# Fitting a Minibinder to a Bacterial Phosphatase

How can a small, highly charged protein grip a surface where greasy side chains lie among polar ones? Burying nonpolar groups is generally favorable, but a polar group must recover the cost of shedding its water. This problem is posed by our target, a phosphotyrosine protein phosphatase I domain-containing protein from Bifidobacterium.

Target sequence: MKVVFVCTGNVCRSPMGELLLPHYMPDLEADSAGTRGLDAHEIAPNSAKLLAAHGIDAKQFRSKRITPQLANSSGLILCFEHEQRKEIAVIAPTAACRTFLINDFANMCAYCKEQGYMDGDTREERLESVIDNASMIRPMIPDTANIEDPMGKDYAVYERSYQEICKALQTIADTTTR

Starting binder, with two helices: NEEDEEEEEREFKEEMRKAKKSYLDTMEEMEAAGSSEEELRYLRRLYRKFMKRQKRRFRRRQARRRRQQ

The two are predicted to dock like this:
Amino acid sequence: MKVVFVCTGNVCRSPMGELLLPHYMPDLEADSAGTRGLDAHEIAPNSAKLLAAHGIDAKQFRSKRITPQLANSSGLILCFEHEQRKEIAVIAPTAACRTFLINDFANMCAYCKEQGYMDGDTREERLESVIDNASMIRPMIPDTANIEDPMGKDYAVYERSYQEICKALQTIADTTTR
Amino acid sequence: NEEDEEEEEREFKEEMRKAKKSYLDTMEEMEAAGSSEEELRYLRRLYRKFMKRQKRRFRRRQARRRRQQ
């Protein structure tokens, strides 16, 4: 399964999701893109610093825009703001059913685990089970706040967004573990 | 107690009403996006399976509560 992280610029938040994913769920393929911004830009220095502190090298990362082709070929799309989810739904309507705010999806995984909807023998199959049930369970899951865009802000904002992403990935990994 | 059981049943019915609304909204969005009849049938099957599981769970919770009295 390919998991695509989508934020606005593809330089602050979604690169952290992409580069962190292998450390939480190494059996999944990671990618990232932005709803806006420029192609081929380096990761934000503060995001790279946070990743480097955890032994993750971001030197080869380059930004890109989300395309209908990337969205439609993805098994799961995780974004950080409600507006990003809406933009993906416009660009690739058939991908909307597998596009979620990362914290909403983490809460759906926890709900499905608790309620016994977590079917399948592999992590991919269990993730597909959560996606399949999302439209029915959505009302049982409180909406989560956006993960703040740290662009142009202090290191502390980057650090908070980083910690929120790590926490969400840990929850998804723990609830979908065999 | 009978009043508590009635309240739980009322809450369960409201949750199921919300799940049904969310499912119907999703079906409408998929139709507007050009989803195939096969995709729509699959979601409908998932909805029915979801409702059956939720009803079973609610009944088990009520049975456990009565045994703990």

All structures are computed, and every outcome is a prediction about binding rather than a measurement. Each round makes replacements in the template, the best binder so far.

## Round 1

What does alanine in place of Gln54, on the binder's second helix, do?

Result: It far outperforms the start in silico and becomes the template. Glutamine hydrogen-bonds to the target's Tyr117, while alanine only packs against it. A compact methyl group may suit this ring better than a flexible amide.

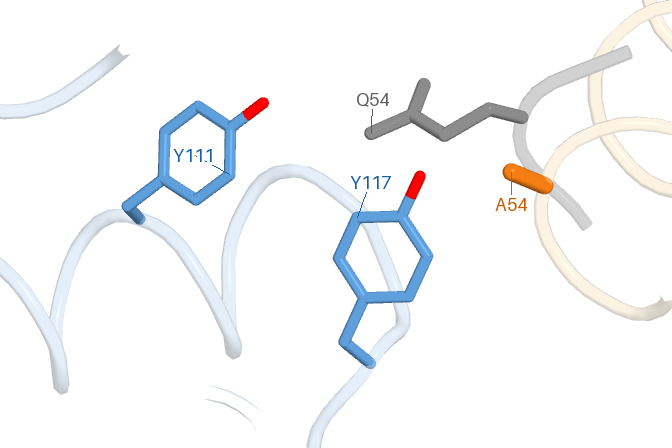
Alanine in place of Gln54 near Tyr111 and Tyr117, with the old side chain gray, the new orange and target residues blue. The close-ups each come from a single predicted structure, whose polar contacts are dashed; the text goes by what most predictions agree on, which may be fewer bonds.

## Round 2

What about isoleucine in place of Glu15, on the first helix, with lysine in place of Arg53?

Result: The pair ties with the template in silico and is set aside. Position 15 still touches the target's Met140, and lysine reproduces arginine's packing on target Tyr117 and salt bridge to Asp119.

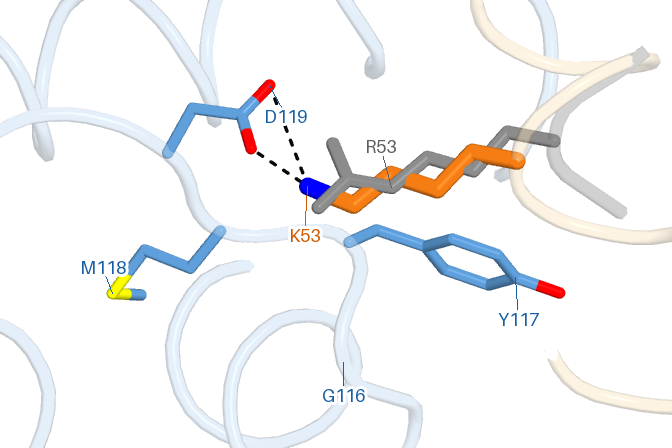
Lysine in place of Arg53, near target Tyr117 and Asp119.

## Round 3

How does alanine in place of Ser22 fare alongside phenylalanine in place of Leu46?

Result: The variant underperforms badly in silico, with no reliable binding pose. Alanine cannot make serine's hydrogen bond to the target's Ser135 backbone, and phenylalanine may crowd target Asp132, where leucine rests. Either could be responsible.

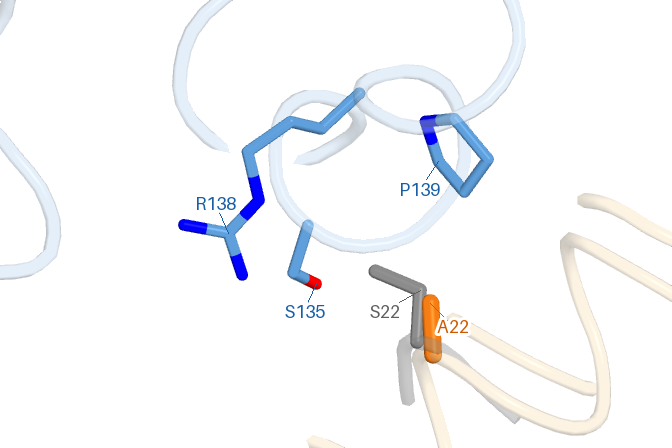
Alanine in place of Ser22, near target Ser135 and Pro139.

## Round 4

What follows from aspartate in place of Tyr42 and lysine in place of Phe50?

Result: In silico, this design greatly underperforms and cannot be placed with confidence. Phe50 lies against the target's Tyr117, Met136 and Ile137, probably poor surroundings for a charge. Aspartate might also repel target Asp132, which Tyr42 grazes.

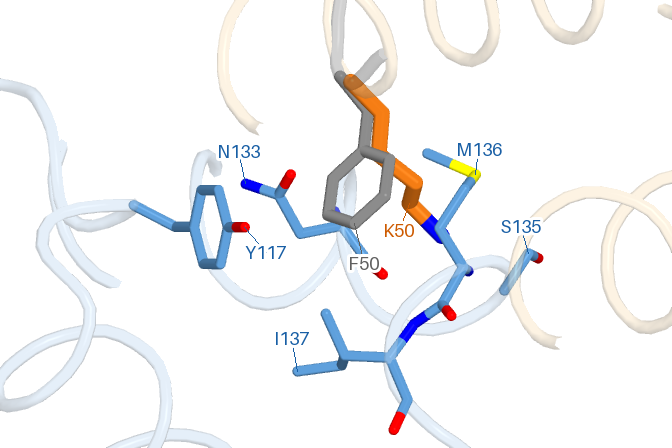
Lysine in place of Phe50, overlaid on the earlier pose near target Tyr117, Met136 and Ile137.

## Round 5

Does isoleucine in place of Leu43 matter?

Result: It underperforms sharply in silico. Leucine only brushes the target's Ser135, isoleucine makes no lasting contact, and binder Arg53 gains a hydrogen bond to target Tyr117's backbone. These contacts leave the drop unexplained, though branching near the backbone may disturb the helix.

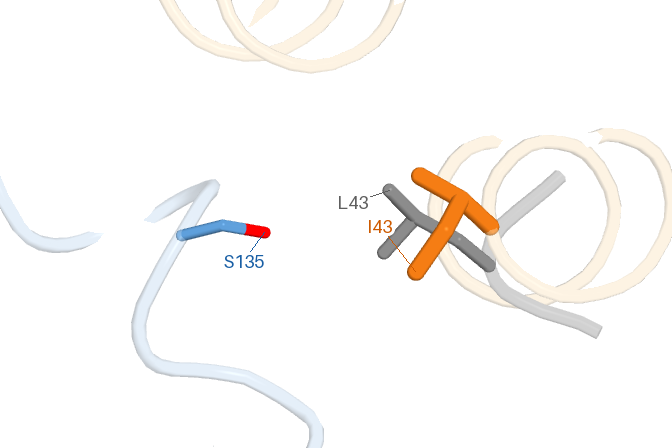
Isoleucine in place of Leu43, near target Ser135.

## Round 6

What happens with glycine in place of Ser22 and lysine in place of Arg53?

Result: Together they outperform the template in silico and are carried forward. Glycine gives up serine's hydrogen bond, skimming the target's Ser135 and Pro139, while lysine keeps the salt bridge. Binder Glu15 gains hydrogen bonds to target Tyr111 and Tyr117, and binder Lys18 reaches target Met140. The first helix may have reseated, though neither replacement is tested alone.

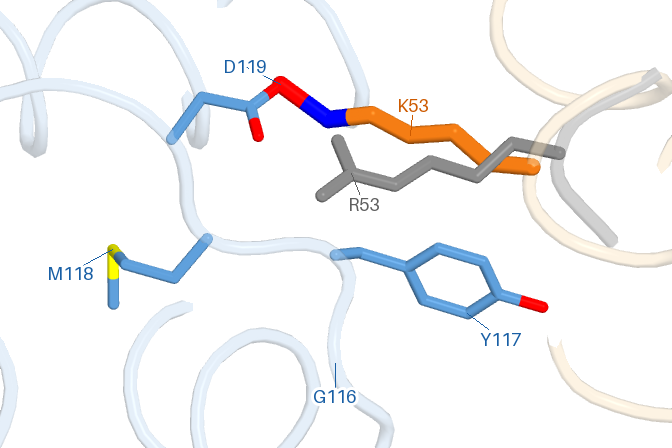
Lysine in place of Arg53, beside target Gly116, Tyr117 and Asp119.

## Round 7

And alanine in place of Gly22?

Result: This replacement heavily underperforms in silico. The methyl group presses on the target's Pro139, while binder Glu15, Lys18 and Tyr23 each lose a contact. Perhaps it shifts the helix without offering serine's compensating hydrogen bond.

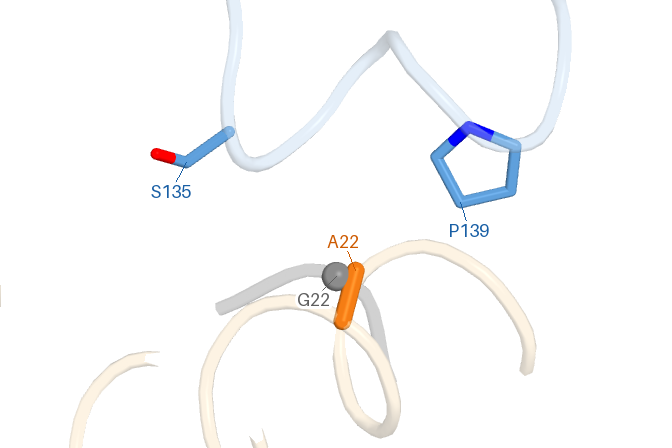
Alanine in place of Gly22, near target Ser135 and Pro139.

## Round 8

What does threonine in place of Lys53 change?

Result: It roughly matches the template in silico, and lysine stays. Threonine still packs on the target's Tyr117 but loses the salt bridge to Asp119, suggesting that this ion pair contributes little.

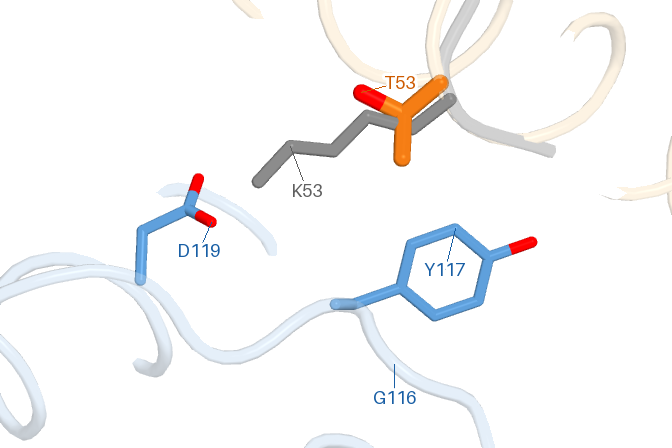
Threonine in place of Lys53, near target Tyr117 and Asp119.

## Round 9

How about tyrosine in place of Glu29 and histidine in place of Glu39?

Result: The combination underperforms in silico. Tyrosine trades a glancing contact with the target's Arg138 for packing on Ala96, and histidine loses a faint contact with target Thr94. Removing two negative charges may cost more than the ring gains.

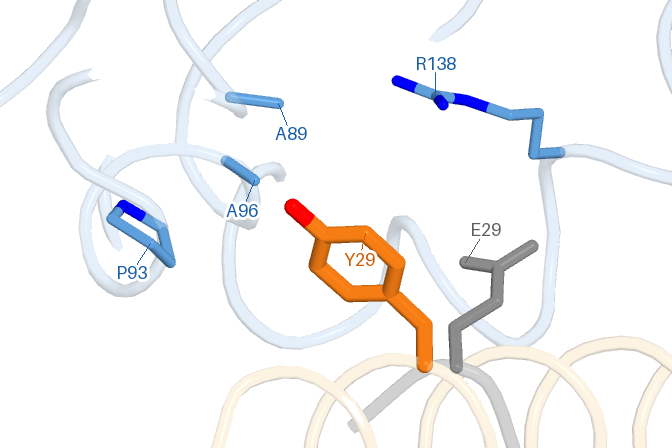
Tyrosine in place of Glu29, near target Ala96 and Arg138.

## Round 10

What comes of aspartate in place of Glu29 with leucine in place of Lys49?

Result: Performance in silico is essentially level, so the template stands. Marginal contacts with the target's Arg138 and Asp119, respectively, disappear at little apparent cost.

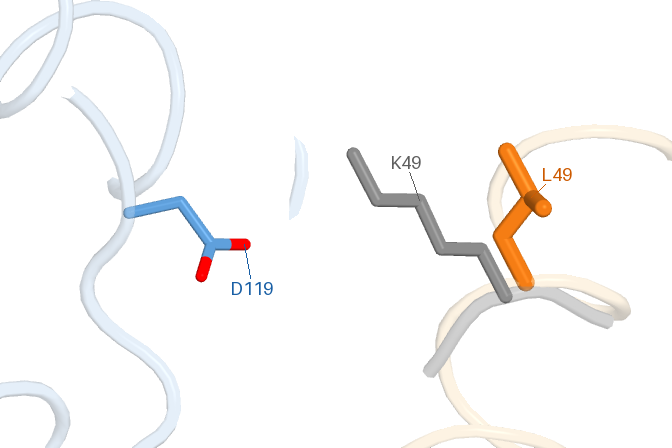
Leucine in place of Lys49, near target Asp119.

## Round 11

What is the effect of serine in place of Ala19 and arginine in place of Lys53?

Result: The design underperforms in silico. Serine adds a hydrogen bond to the target's Met136 backbone and arginine one to Gly116's, but binder Glu15 loses both tyrosine hydrogen bonds and binder Lys18 leaves target Pro139. The new bonds may come at the expense of overall fit.

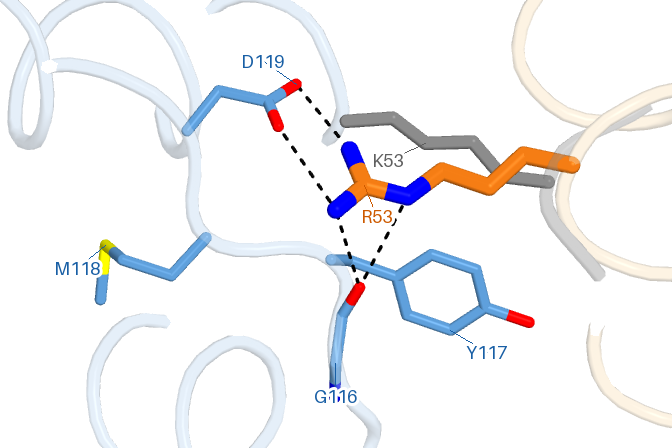
Arginine in place of Lys53, near target Gly116, Tyr117 and Asp119.

## Round 12

How does tryptophan in place of Phe50 compare?

Result: Tryptophan underperforms in silico. It keeps most of phenylalanine's partners but loses the target's Ile137, and binder Tyr23 parts from target Met136. The larger ring probably fits this patch less snugly.

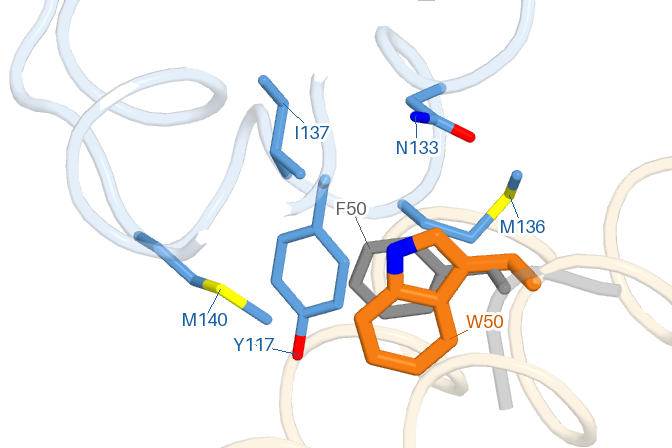
Tryptophan in place of Phe50, among target Tyr117, Met136, Ile137 and Met140.

## Round 13

What about glutamate in place of Lys18 and arginine in place of Leu43?

Result: In silico, they underperform by a wide margin. Lysine packs on the target's Pro139 and Met140, whereas glutamate, with less hydrocarbon to offer, scarcely reaches Pro139. Arginine only skims target Cys97, Ile131 and Asp132, and binder Glu15 and Thr26 lose hydrogen bonds. The two effects cannot be separated.

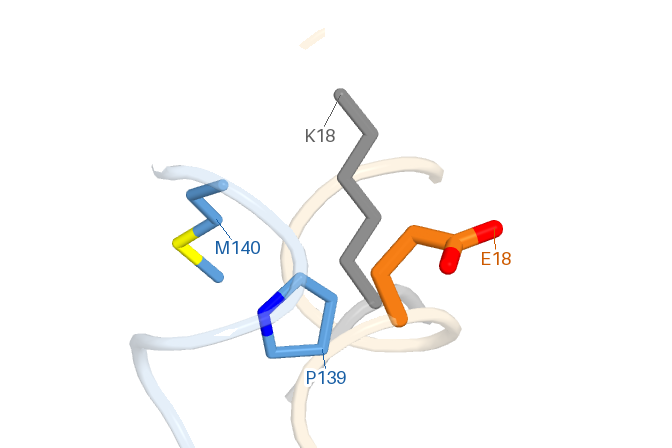
Glutamate in place of Lys18, near target Pro139 and Met140.

## Round 14

What happens with leucine in place of both Ala19 and Tyr23?

Result: The variant severely underperforms in silico, and no dependable pose emerges. Both original residues rest on the target's Met136. Leucine may be too bulky at 19, a poor substitute for the ring at 23, or both.

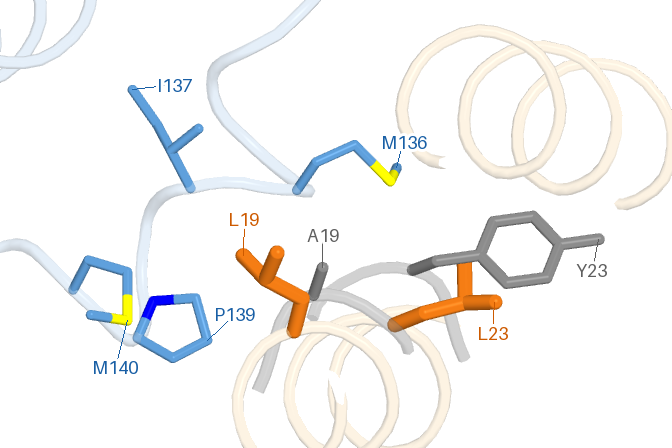
Leucine in place of Ala19 and Tyr23, near target Met136 and Met140.

## Round 15

And leucine in place of both Lys18 and Ala33?

Result: This pair outperforms the template in silico and replaces it. Leu18 covers the target's Pro139 and Met140 without bringing a charge, and Leu33 reaches target Ala89, where alanine had no stable contact. Binder Glu29, Met30 and Glu39 engage target Arg85, Cys97 and Thr94, respectively, although binder Glu15 releases target Tyr111. A broader interface plausibly explains the joint gain.

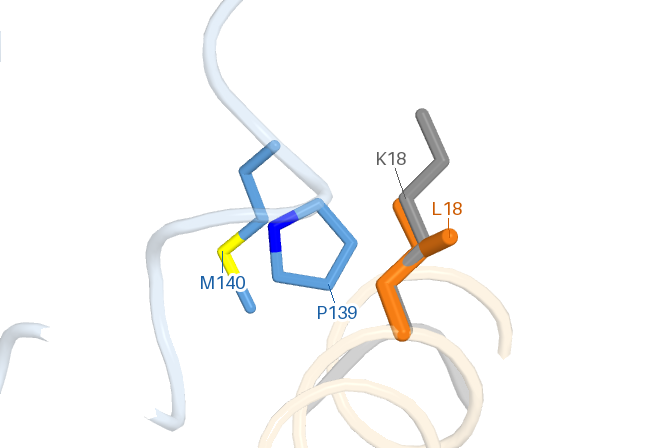
Leucine in place of Lys18, near target Pro139 and Met140.

## Round 16

What do aspartate in place of Glu39 and alanine in place of Arg67 do?

Result: They leave performance in silico about unchanged and are not kept. The shorter acid loses the hydrogen bond to the target's Thr94, and position 67 stays off the interface. Binder Lys53 gains a bond to target Gly116's backbone while binder Phe50 leaves target Met140, possibly offsetting changes.

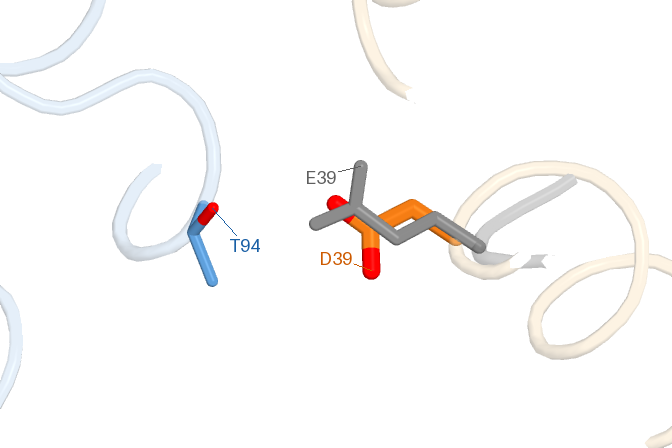
Aspartate in place of Glu39, near target Thr94.

## What the target wants

The best design comes from round 15 and far outperforms the start in silico, carrying Leu18, Gly22, Leu33, Lys53 and Ala54.

Final sequence: NEEDEEEEEREFKEEMRLAKKGYLDTMEEMEALGSSEEELRYLRRLYRKFMKKAKRRFRRRQARRRRQQ

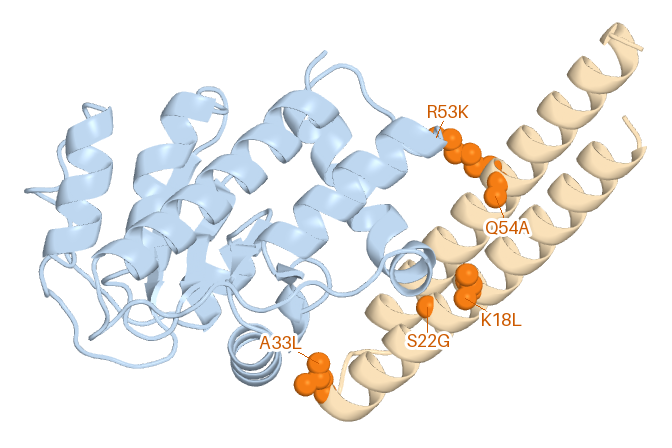
The final complex, with the target pale blue, the binder pale orange and the changed side chains as orange spheres.

The predictions favor close, largely nonpolar packing around the target's Tyr117, Met136, Ile137, Pro139 and Met140. On the binder, that means phenylalanine at 50, small residues at 54 and 19, glycine at 22, tyrosine at 23 and a hydrocarbon surface at 18. Leu33, introduced together with Leu18, extends the interface to target Ala89. Binder Glu15, Thr26, Glu29 and Arg57 supply polar contacts, while the salt bridge from 53 and the hydrogen bond from 39 appear dispensable.

The predictions disfavor alanine at 22, isoleucine at 43 and tryptophan at 50. Paired replacements also caution against charge at 50, glutamate at 18 and bulk at 19 or 46. At this site, modelled binding seems to depend more on fit than on added hydrogen bonds.